# A minibinder for a DUF551 domain

The binder covers a largely hydrophobic surface on a DUF551 domain-containing protein from Nitrosomonas, where strands are bordered by loops and a helical stretch. Every structure and outcome here is computed, and none is measured.

Target sequence: MNQQNSAINKKVDIMSAENIHRKEEDGTLLAFCVVNQDIRAIIHNKAGKIFNLSLDRVRIVEYESEQVTSWQPIETAPMDGTEIDVWVTNLPPEAMRVTNVKYDKEKSYFVYWDYRYAEYKQVIGDITHWMPIPKRPLK

Starting binder, 83 residues: GKMSKEEIKERIVSLARGFHEFAQYMSEKELELVKESLIKGLKEQKEDYNDPEYYDALMEFAESIDDFKSEELFEKYIEKVEQ

This is the structural model for those sequences.
Amino acid sequence: MNQQNSAINKKVDIMSAENIHRKEEDGTLLAFCVVNQDIRAIIHNKAGKIFNLSLDRVRIVEYESEQVTSWQPIETAPMDGTEIDVWVTNLPPEAMRVTNVKYDKEKSYFVYWDYRYAEYKQVIGDITHWMPIPKRPLK
Amino acid sequence: GKMSKEEIKERIVSLARGFHEFAQYMSEKELELVKESLIKGLKEQKEDYNDPEYYDALMEFAESIDDFKSEELFEKYIEKVEQ
Repeated sequence: MNQQNSAINKKVDIMSAENIHRKEEDGTLLAFCVVNQDIRAIIHNKAGKIFNLSLDRVRIVEYESEQVTSWQPIETAPMDGTEIDVWVTNLPPEAMRVTNVKYDKEKSYFVYWDYRYAEYKQVIGDITHWMPIPKRPLK
Repeated sequence: GKMSKEEIKERIVSLARGFHEFAQYMSEKELELVKESLIKGLKEQKEDYNDPEYYDALMEFAESIDDFKSEELFEKYIEKVEQ
């Protein structure tokens, strides 16, 4: 058995088999698989059990801001000057998130704006993850 | 044993409409991993199918899922299935 796990980790409602319009419980979508000549969803419920269910029993719970808080490995970070937030592991815990960072192509490292000195400074440390900066609120 | 062409179309359209909805919440990397996993599973289970038209339809669905984020490409896929 492979551990093809879990590239997906989305919160879902598990719908009742008797009435697909009625939510039965909360769950997490882990994957899709081929079972008995059909494509099914693999779901993890709160009790820790894993099920395969037909797709019509699964509804993704939409959270407008949830994807903007997902940390990704630094190897996938944009290096085109796009501003991002980064996670740096050799700082105190309250300072591990460094915001509004961008890659400086000429210097070949990530920088942040230091308002105290009005200049860009290198992010010092072991940068492990990044995430997009949240969009500004709509008016 | 075999399903009619209309039964196959109905199953594929239902599956595709459900997955089109899921694709809206997935990145391109997530979709590629799902695509690879489904194609692998279909190939591993090929001998279990006694309906080669249905198997081919499922394989074509799996090969197309990375198009399902786009409404335009999804609609083209549905039109192709229903022809």

Replacements always refer to the binder. Each variant is compared with the parent sequence, the best design so far, and its replacements are kept only if predicted binding improves.

## Helix 2 and its surroundings

Problem: The binder's Tyr49, in the loop after helix 2, rests on target Gln37. Does Y49L bring about stronger predicted binding?

Solution: No; predicted binding about matches the parent's. The variant cannot be placed with confidence, so it only tentatively suggests that the ring is dispensable.

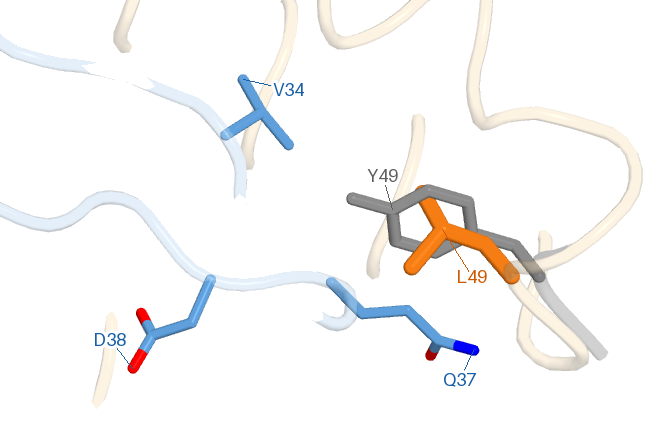
Y49L overlaid on the parent's pose near target Val34, Gln37 and Asp38, with the old side chain gray, the new one orange and target residues blue. The close-ups each come from a single predicted structure, whose polar contacts are dashed; only those that persist from model to model count as bonds in the text.

Problem: Leu38, in binder helix 2, packs against target Phe32, Cys33 and Ile39. Would L38F be a step backward?

Solution: Yes, predicted binding worsens, and no reliable pose emerges. Phenylalanine is hydrophobic too, but its rigid ring may fit poorly here.

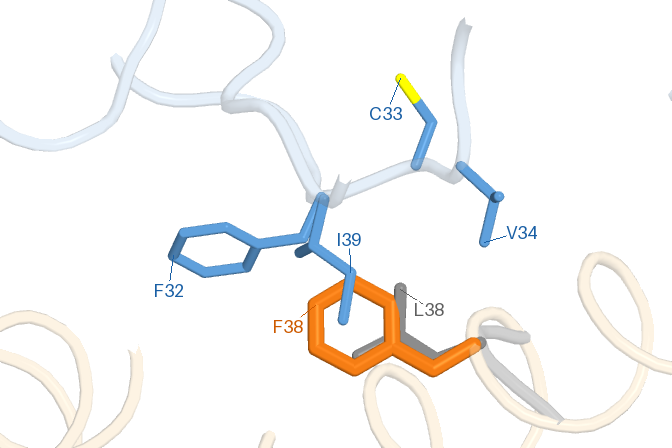
L38F overlaid on the parent's pose, with target Phe32, Cys33, Val34 and Ile39.

Problem: Gln45, further along binder helix 2, lies against target Val34 and hydrogen-bonds to its backbone. Which ranks higher, Q45W or the parent?

Solution: The parent is predicted to bind more strongly. The variant's placement is uncertain, but bulky tryptophan probably cannot reproduce the amide's hydrogen bond.

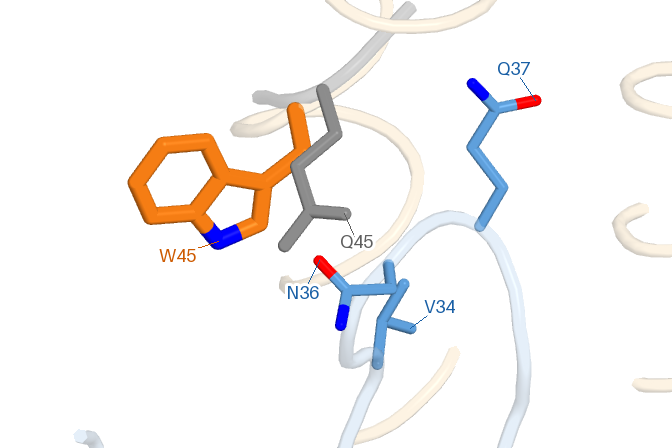
Q45W beside target Val34, Asn36 and Gln37.

## Helices 1 and 2 and the loop between them

Problem: His20, in binder helix 1, has no steady contact with the target. Is H20R expected to keep, gain or lose binding?

Solution: It is expected to gain a great deal, and becomes the parent sequence. Arg20 makes no steady contact either. Elsewhere, binder Phe19 gains target Leu55 and binder Phe22 gains target Leu29, while binder Leu15 leaves Leu55 and binder Asp48 loses its backbone hydrogen bond to target Gln37. The effect may be indirect; these contacts do not explain its size.

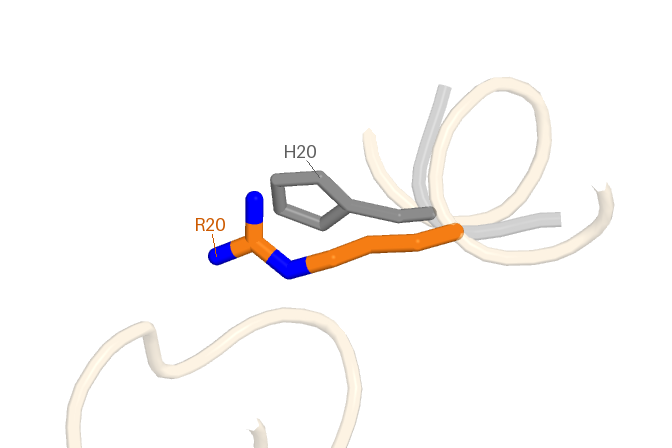
H20R, with no target residue close enough to be drawn.

Problem: Binder Leu38 still sits against target Phe32, Cys33 and Ile39. Does L38K affect binding?

Solution: It seems to: predicted binding weakens sharply, with no dependable pose. Burying a charge among nonpolar side chains is probably costly.

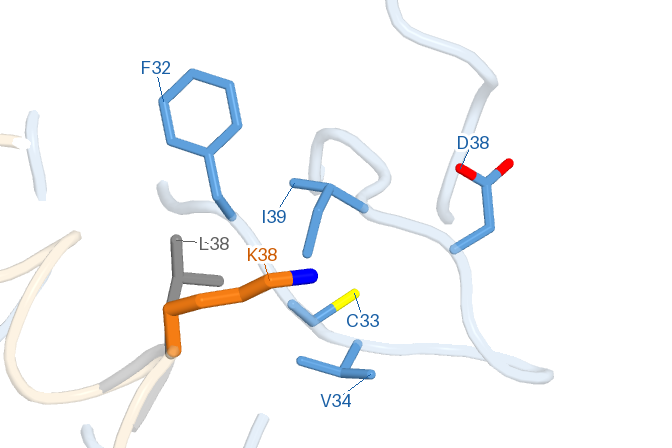
L38K overlaid on the parent's pose, near target Phe32, Cys33 and Ile39.

Problem: Met26, in the binder loop after helix 1, touches target Ile8 and Phe32. Is M26L a gain or a loss?

Solution: A predicted loss. Leu26 keeps Ile8 but misses Phe32, and binder Val34 loses Ile8. Methionine's longer, flexible chain seems better able to span both target residues.

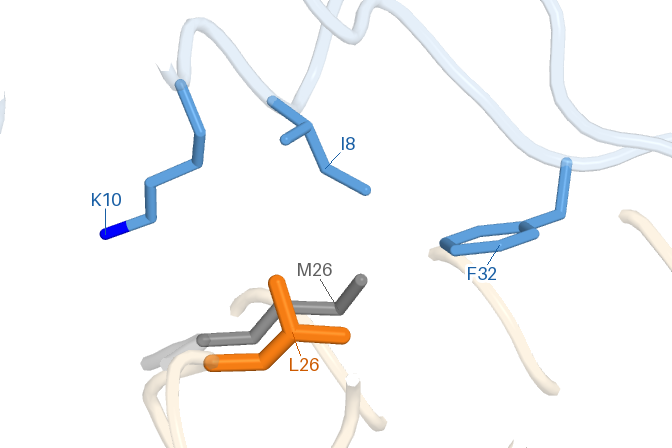
M26L with target Ile8, Lys10 and Phe32.

Problem: In binder helix 2, Glu30 forms a salt bridge with target Lys10, while Lys40 has no steady contact. Do E30Y and K40Q together strengthen predicted binding?

Solution: No, it weakens greatly, and the pose is unresolved. Losing the salt bridge is a plausible cause, though the pair cannot be separated.

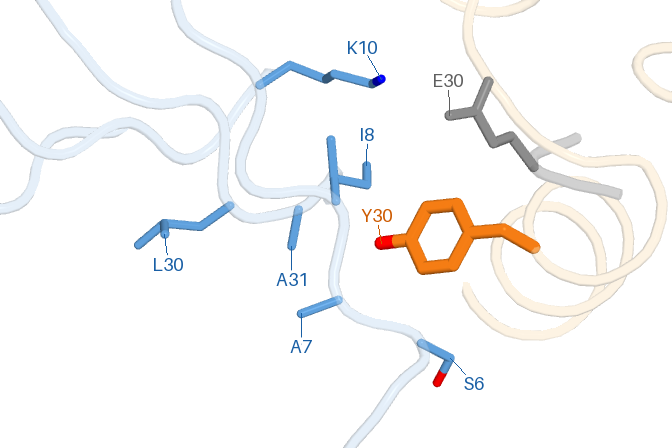
E30Y near target Ile8, Lys10, Leu30 and Ala31.

Problem: In binder helix 1, Phe19 packs against target Phe32 and Leu55, while Tyr25 touches target Ile60 and makes a backbone hydrogen bond to target Lys10. It also lies against target Glu62. Would F19K with Y25H be a step backward?

Solution: Yes, the prediction is much worse, with no trustworthy placement. Lysine probably suits that hydrophobic patch badly, but histidine may contribute too.

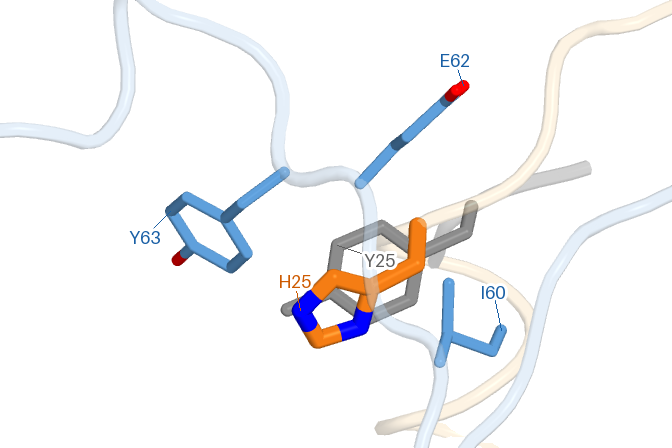
Y25H near target Ile60, Glu62 and Tyr63.

Problem: In helix 2, the binder's Val34 touches target Ile8 and Phe32, and its Leu42 touches the target's own Val34. How does V34A with L42F rank against the parent?

Solution: They look equivalent in the prediction, although the pose shifts. Ala34 keeps only Phe32, and Phe42 retains target Val34. Binder Phe19 trades target Leu55 for Ile39, binder Glu30 reaches target Ile8, and binder Gln45 bonds to the backbone of target Gln37. Binder Phe22 and Leu38 lose target Leu29 and Phe32, respectively. Gains and losses may cancel.

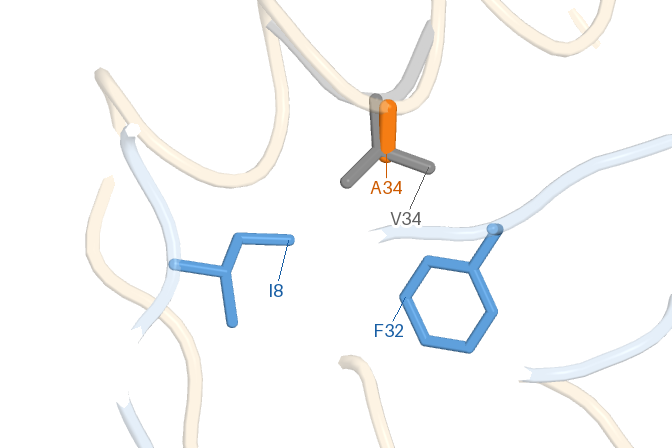
V34A with target Ile8 and Phe32.

Problem: Binder Glu30 pairs with target Lys10. Is E30I, on its own, expected to keep, gain or lose binding?

Solution: It is expected to lose heavily, and its pose is doubtful. Isoleucine cannot form the salt bridge, and its branching near the backbone may also disfavor the helix.

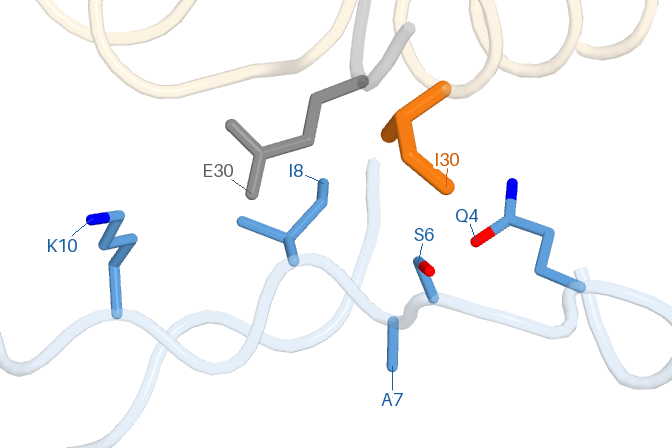
E30I near target Ser6, Ala7, Ile8 and Lys10.

Problem: Does L38D, at the binder leucine facing target Phe32, Cys33 and Ile39, affect binding?

Solution: It seems to: predicted binding falls steeply, and the model cannot settle on a pose. With both charges faring badly, the likely trouble is stripping water from a charged group.

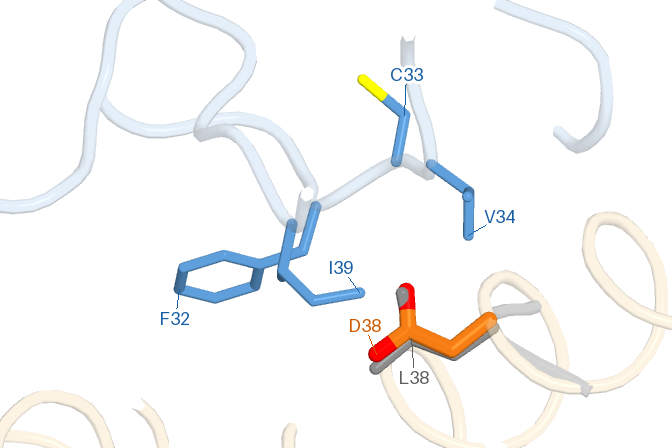
L38D overlaid on the parent's pose, with target Phe32, Cys33, Val34 and Ile39.

## Helix 3 and the wider contact face

Problem: Glu36, in binder helix 2, has no steady target contact, while Leu58, in binder helix 3, leans on target Gln37. Is E36Y with L58G a gain or a loss?

Solution: A large predicted loss, without a credible pose. Glycine removes a packing side chain and may loosen the helix, though the tyrosine's share is unknown.

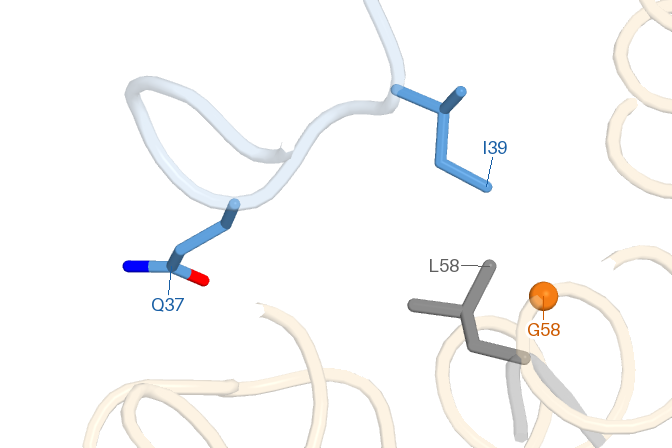
L58G near target Gln37 and Ile39.

Problem: Gly18, in binder helix 1, makes no steady contact, and binder Val34 touches target Ile8 and Phe32. Does G18R with V34I bring stronger predicted binding?

Solution: Yes, and both replacements enter the parent sequence. Arg18 grazes target Leu55 and Asp56, while Ile34 keeps both of valine's partners. Binder Met26 gains target Lys10, and binder Phe19 loses Leu55. Arginine near an aspartate and fuller hydrophobic packing could each help, so neither gets sole credit.

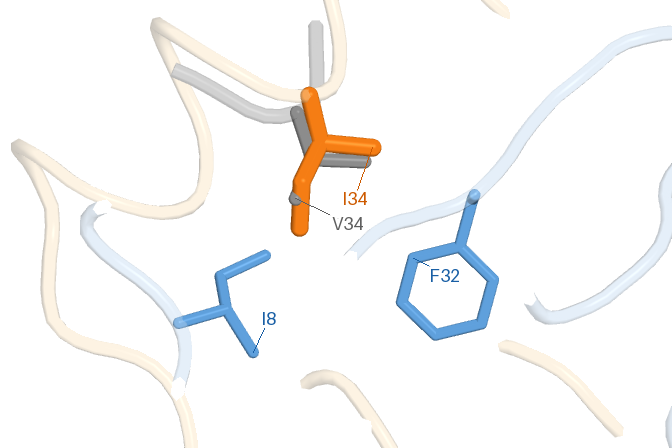
V34I with target Ile8 and Phe32.

Problem: Binder Glu30 keeps its salt bridge to target Lys10 in this parent. Would E30L be a step backward?

Solution: Yes, predicted binding worsens. Leu30 settles against target Ile8, but the salt bridge is gone and binder Met26 loses Lys10. Hydrophobic packing apparently does not repay the lost charge pair.

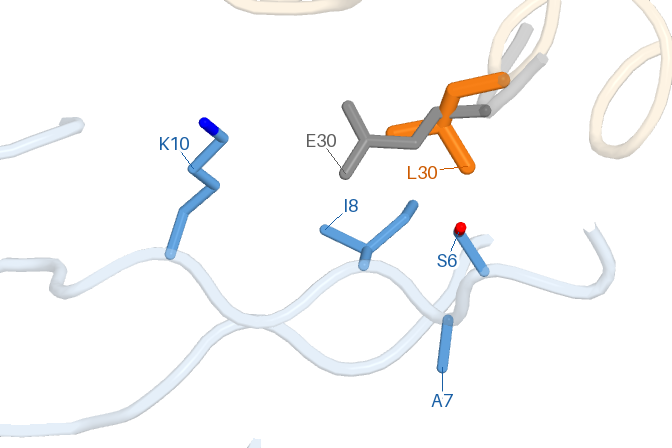
E30L near target Ser6, Ala7, Ile8 and Lys10.

Problem: Gly41, in binder helix 2, only brushes target Val34. Which ranks higher, G41Q or the parent?

Solution: The variant is predicted to bind more strongly and becomes the parent sequence. Gln41 packs against target Cys33 and Val34 and hydrogen-bonds to the latter's backbone, while binder Leu58 gains target Ile39. Glutamine probably fills a gap and satisfies an exposed backbone group; it also favors a helix more than glycine does.

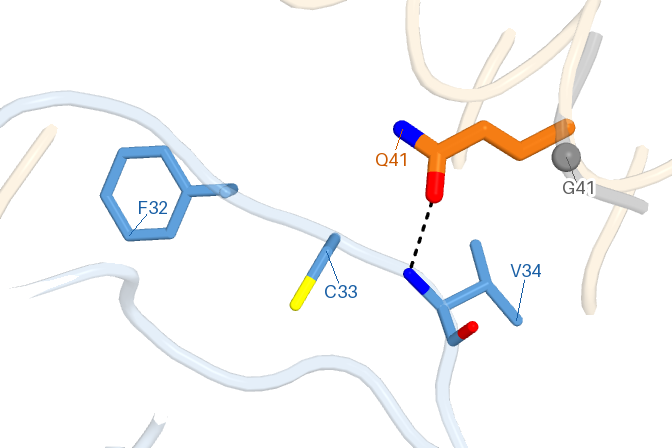
G41Q with target Phe32, Cys33 and Val34.

Problem: Binder Tyr25 touches target Ile60 and makes a backbone hydrogen bond to target Lys10. Is Y25S expected to keep, gain or lose binding?

Solution: It is expected to keep it, so tyrosine stays. Ser25 preserves both interactions, suggesting that the ring adds little. This casts more suspicion on F19K in the earlier pair, although histidine was never tested alone.

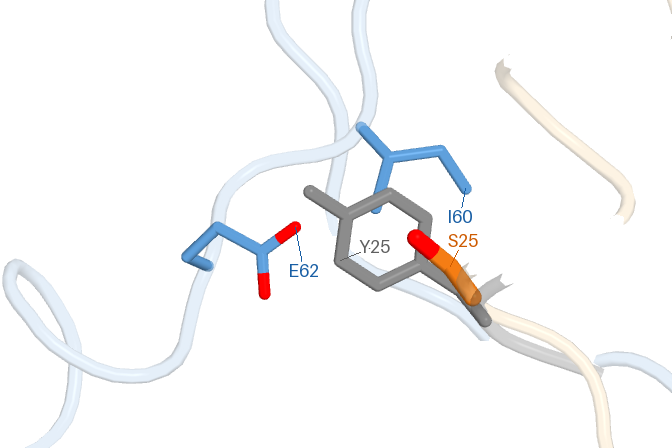
Y25S near target Ile60 and Glu62.

Problem: Binder Leu38 now packs against target Phe32 and Cys33. Does L38A affect binding?

Solution: It seems to: predicted binding drops severely. Ala38 just skims target Val34. Binder Asp48 loses a backbone hydrogen bond to target Gln37, present again in this parent, and binder Leu58 loses target Ile39. A methyl group is probably too small to fill the site.

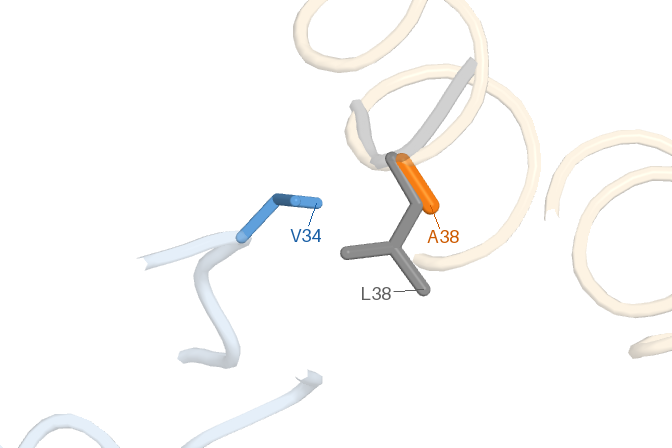
L38A near target Val34, with the parent binder overlaid on the new pose.

Problem: Binder Ile34 touches target Ile8 and Phe32, and binder Gln45 packs against target Val34 and bonds to its backbone. Is I34V with Q45R a gain or a loss?

Solution: A predicted loss. The binder's Val34 keeps only Phe32, and Arg45 has just a glancing contact with target Val34, without the hydrogen bond. Binder Met26 and Phe61 also lose target Lys10 and Ile39, respectively. Either replacement could be responsible.

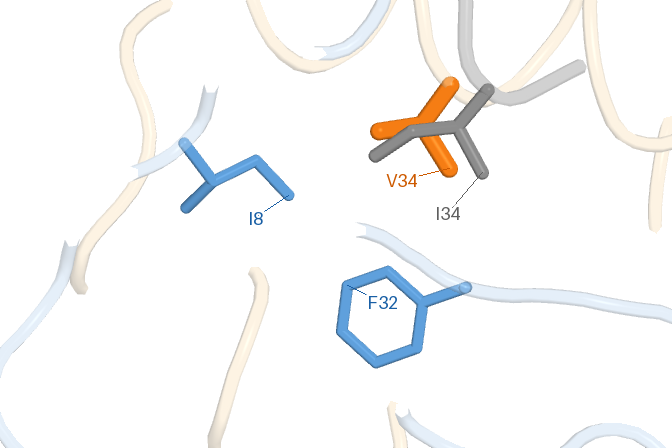
I34V with target Ile8 and Phe32.

## What the target wants

The best design carries G18R, H20R, V34I and G41Q. It is predicted to bind far better than the starting binder, with a confidently modelled interface.

Final sequence: GKMSKEEIKERIVSLARRFREFAQYMSEKELELIKESLIKQLKEQKEDYNDPEYYDALMEFAESIDDFKSEELFEKYIEKVEQ

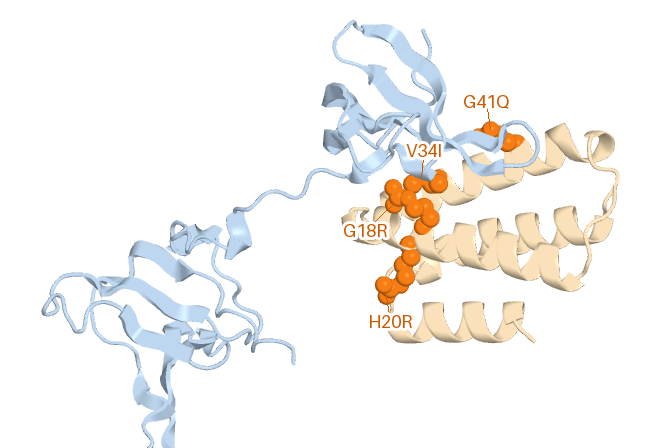
The final complex, target pale blue and binder pale orange, with side chains that differ from the start as orange spheres.

The predictions favor hydrophobic cover for target Phe32, supplied by binder Phe19, Phe22, Met26, Ile34 and Leu38. Phe22 also reaches target Leu29, Leu55, Val58 and Ile60, while binder Leu15, Leu58 and Phe61 cover target Ile39. Position 38 prefers leucine to the larger, smaller and charged alternatives tried, and position 26 prefers methionine to leucine.

Around this core, they favor well-matched polar partners on the binder: Glu30 for target Lys10, and glutamines at 41 and 45 for the backbone of target Val34. In the final model, binder Arg18 forms a salt bridge with target Asp56 and hydrogen-bonds to the backbones of target Leu55 and Val58, despite the like charge of nearby target Arg59. Binder Arg20 is favored without steady contact, while position 25, and less certainly 49, tolerates a smaller side chain.

The changes to avoid, by these predictions, are putting charge into the hydrophobic core, trading the Glu30 salt bridge for nonpolar packing, and placing a bulky ring at binder position 38 or 45.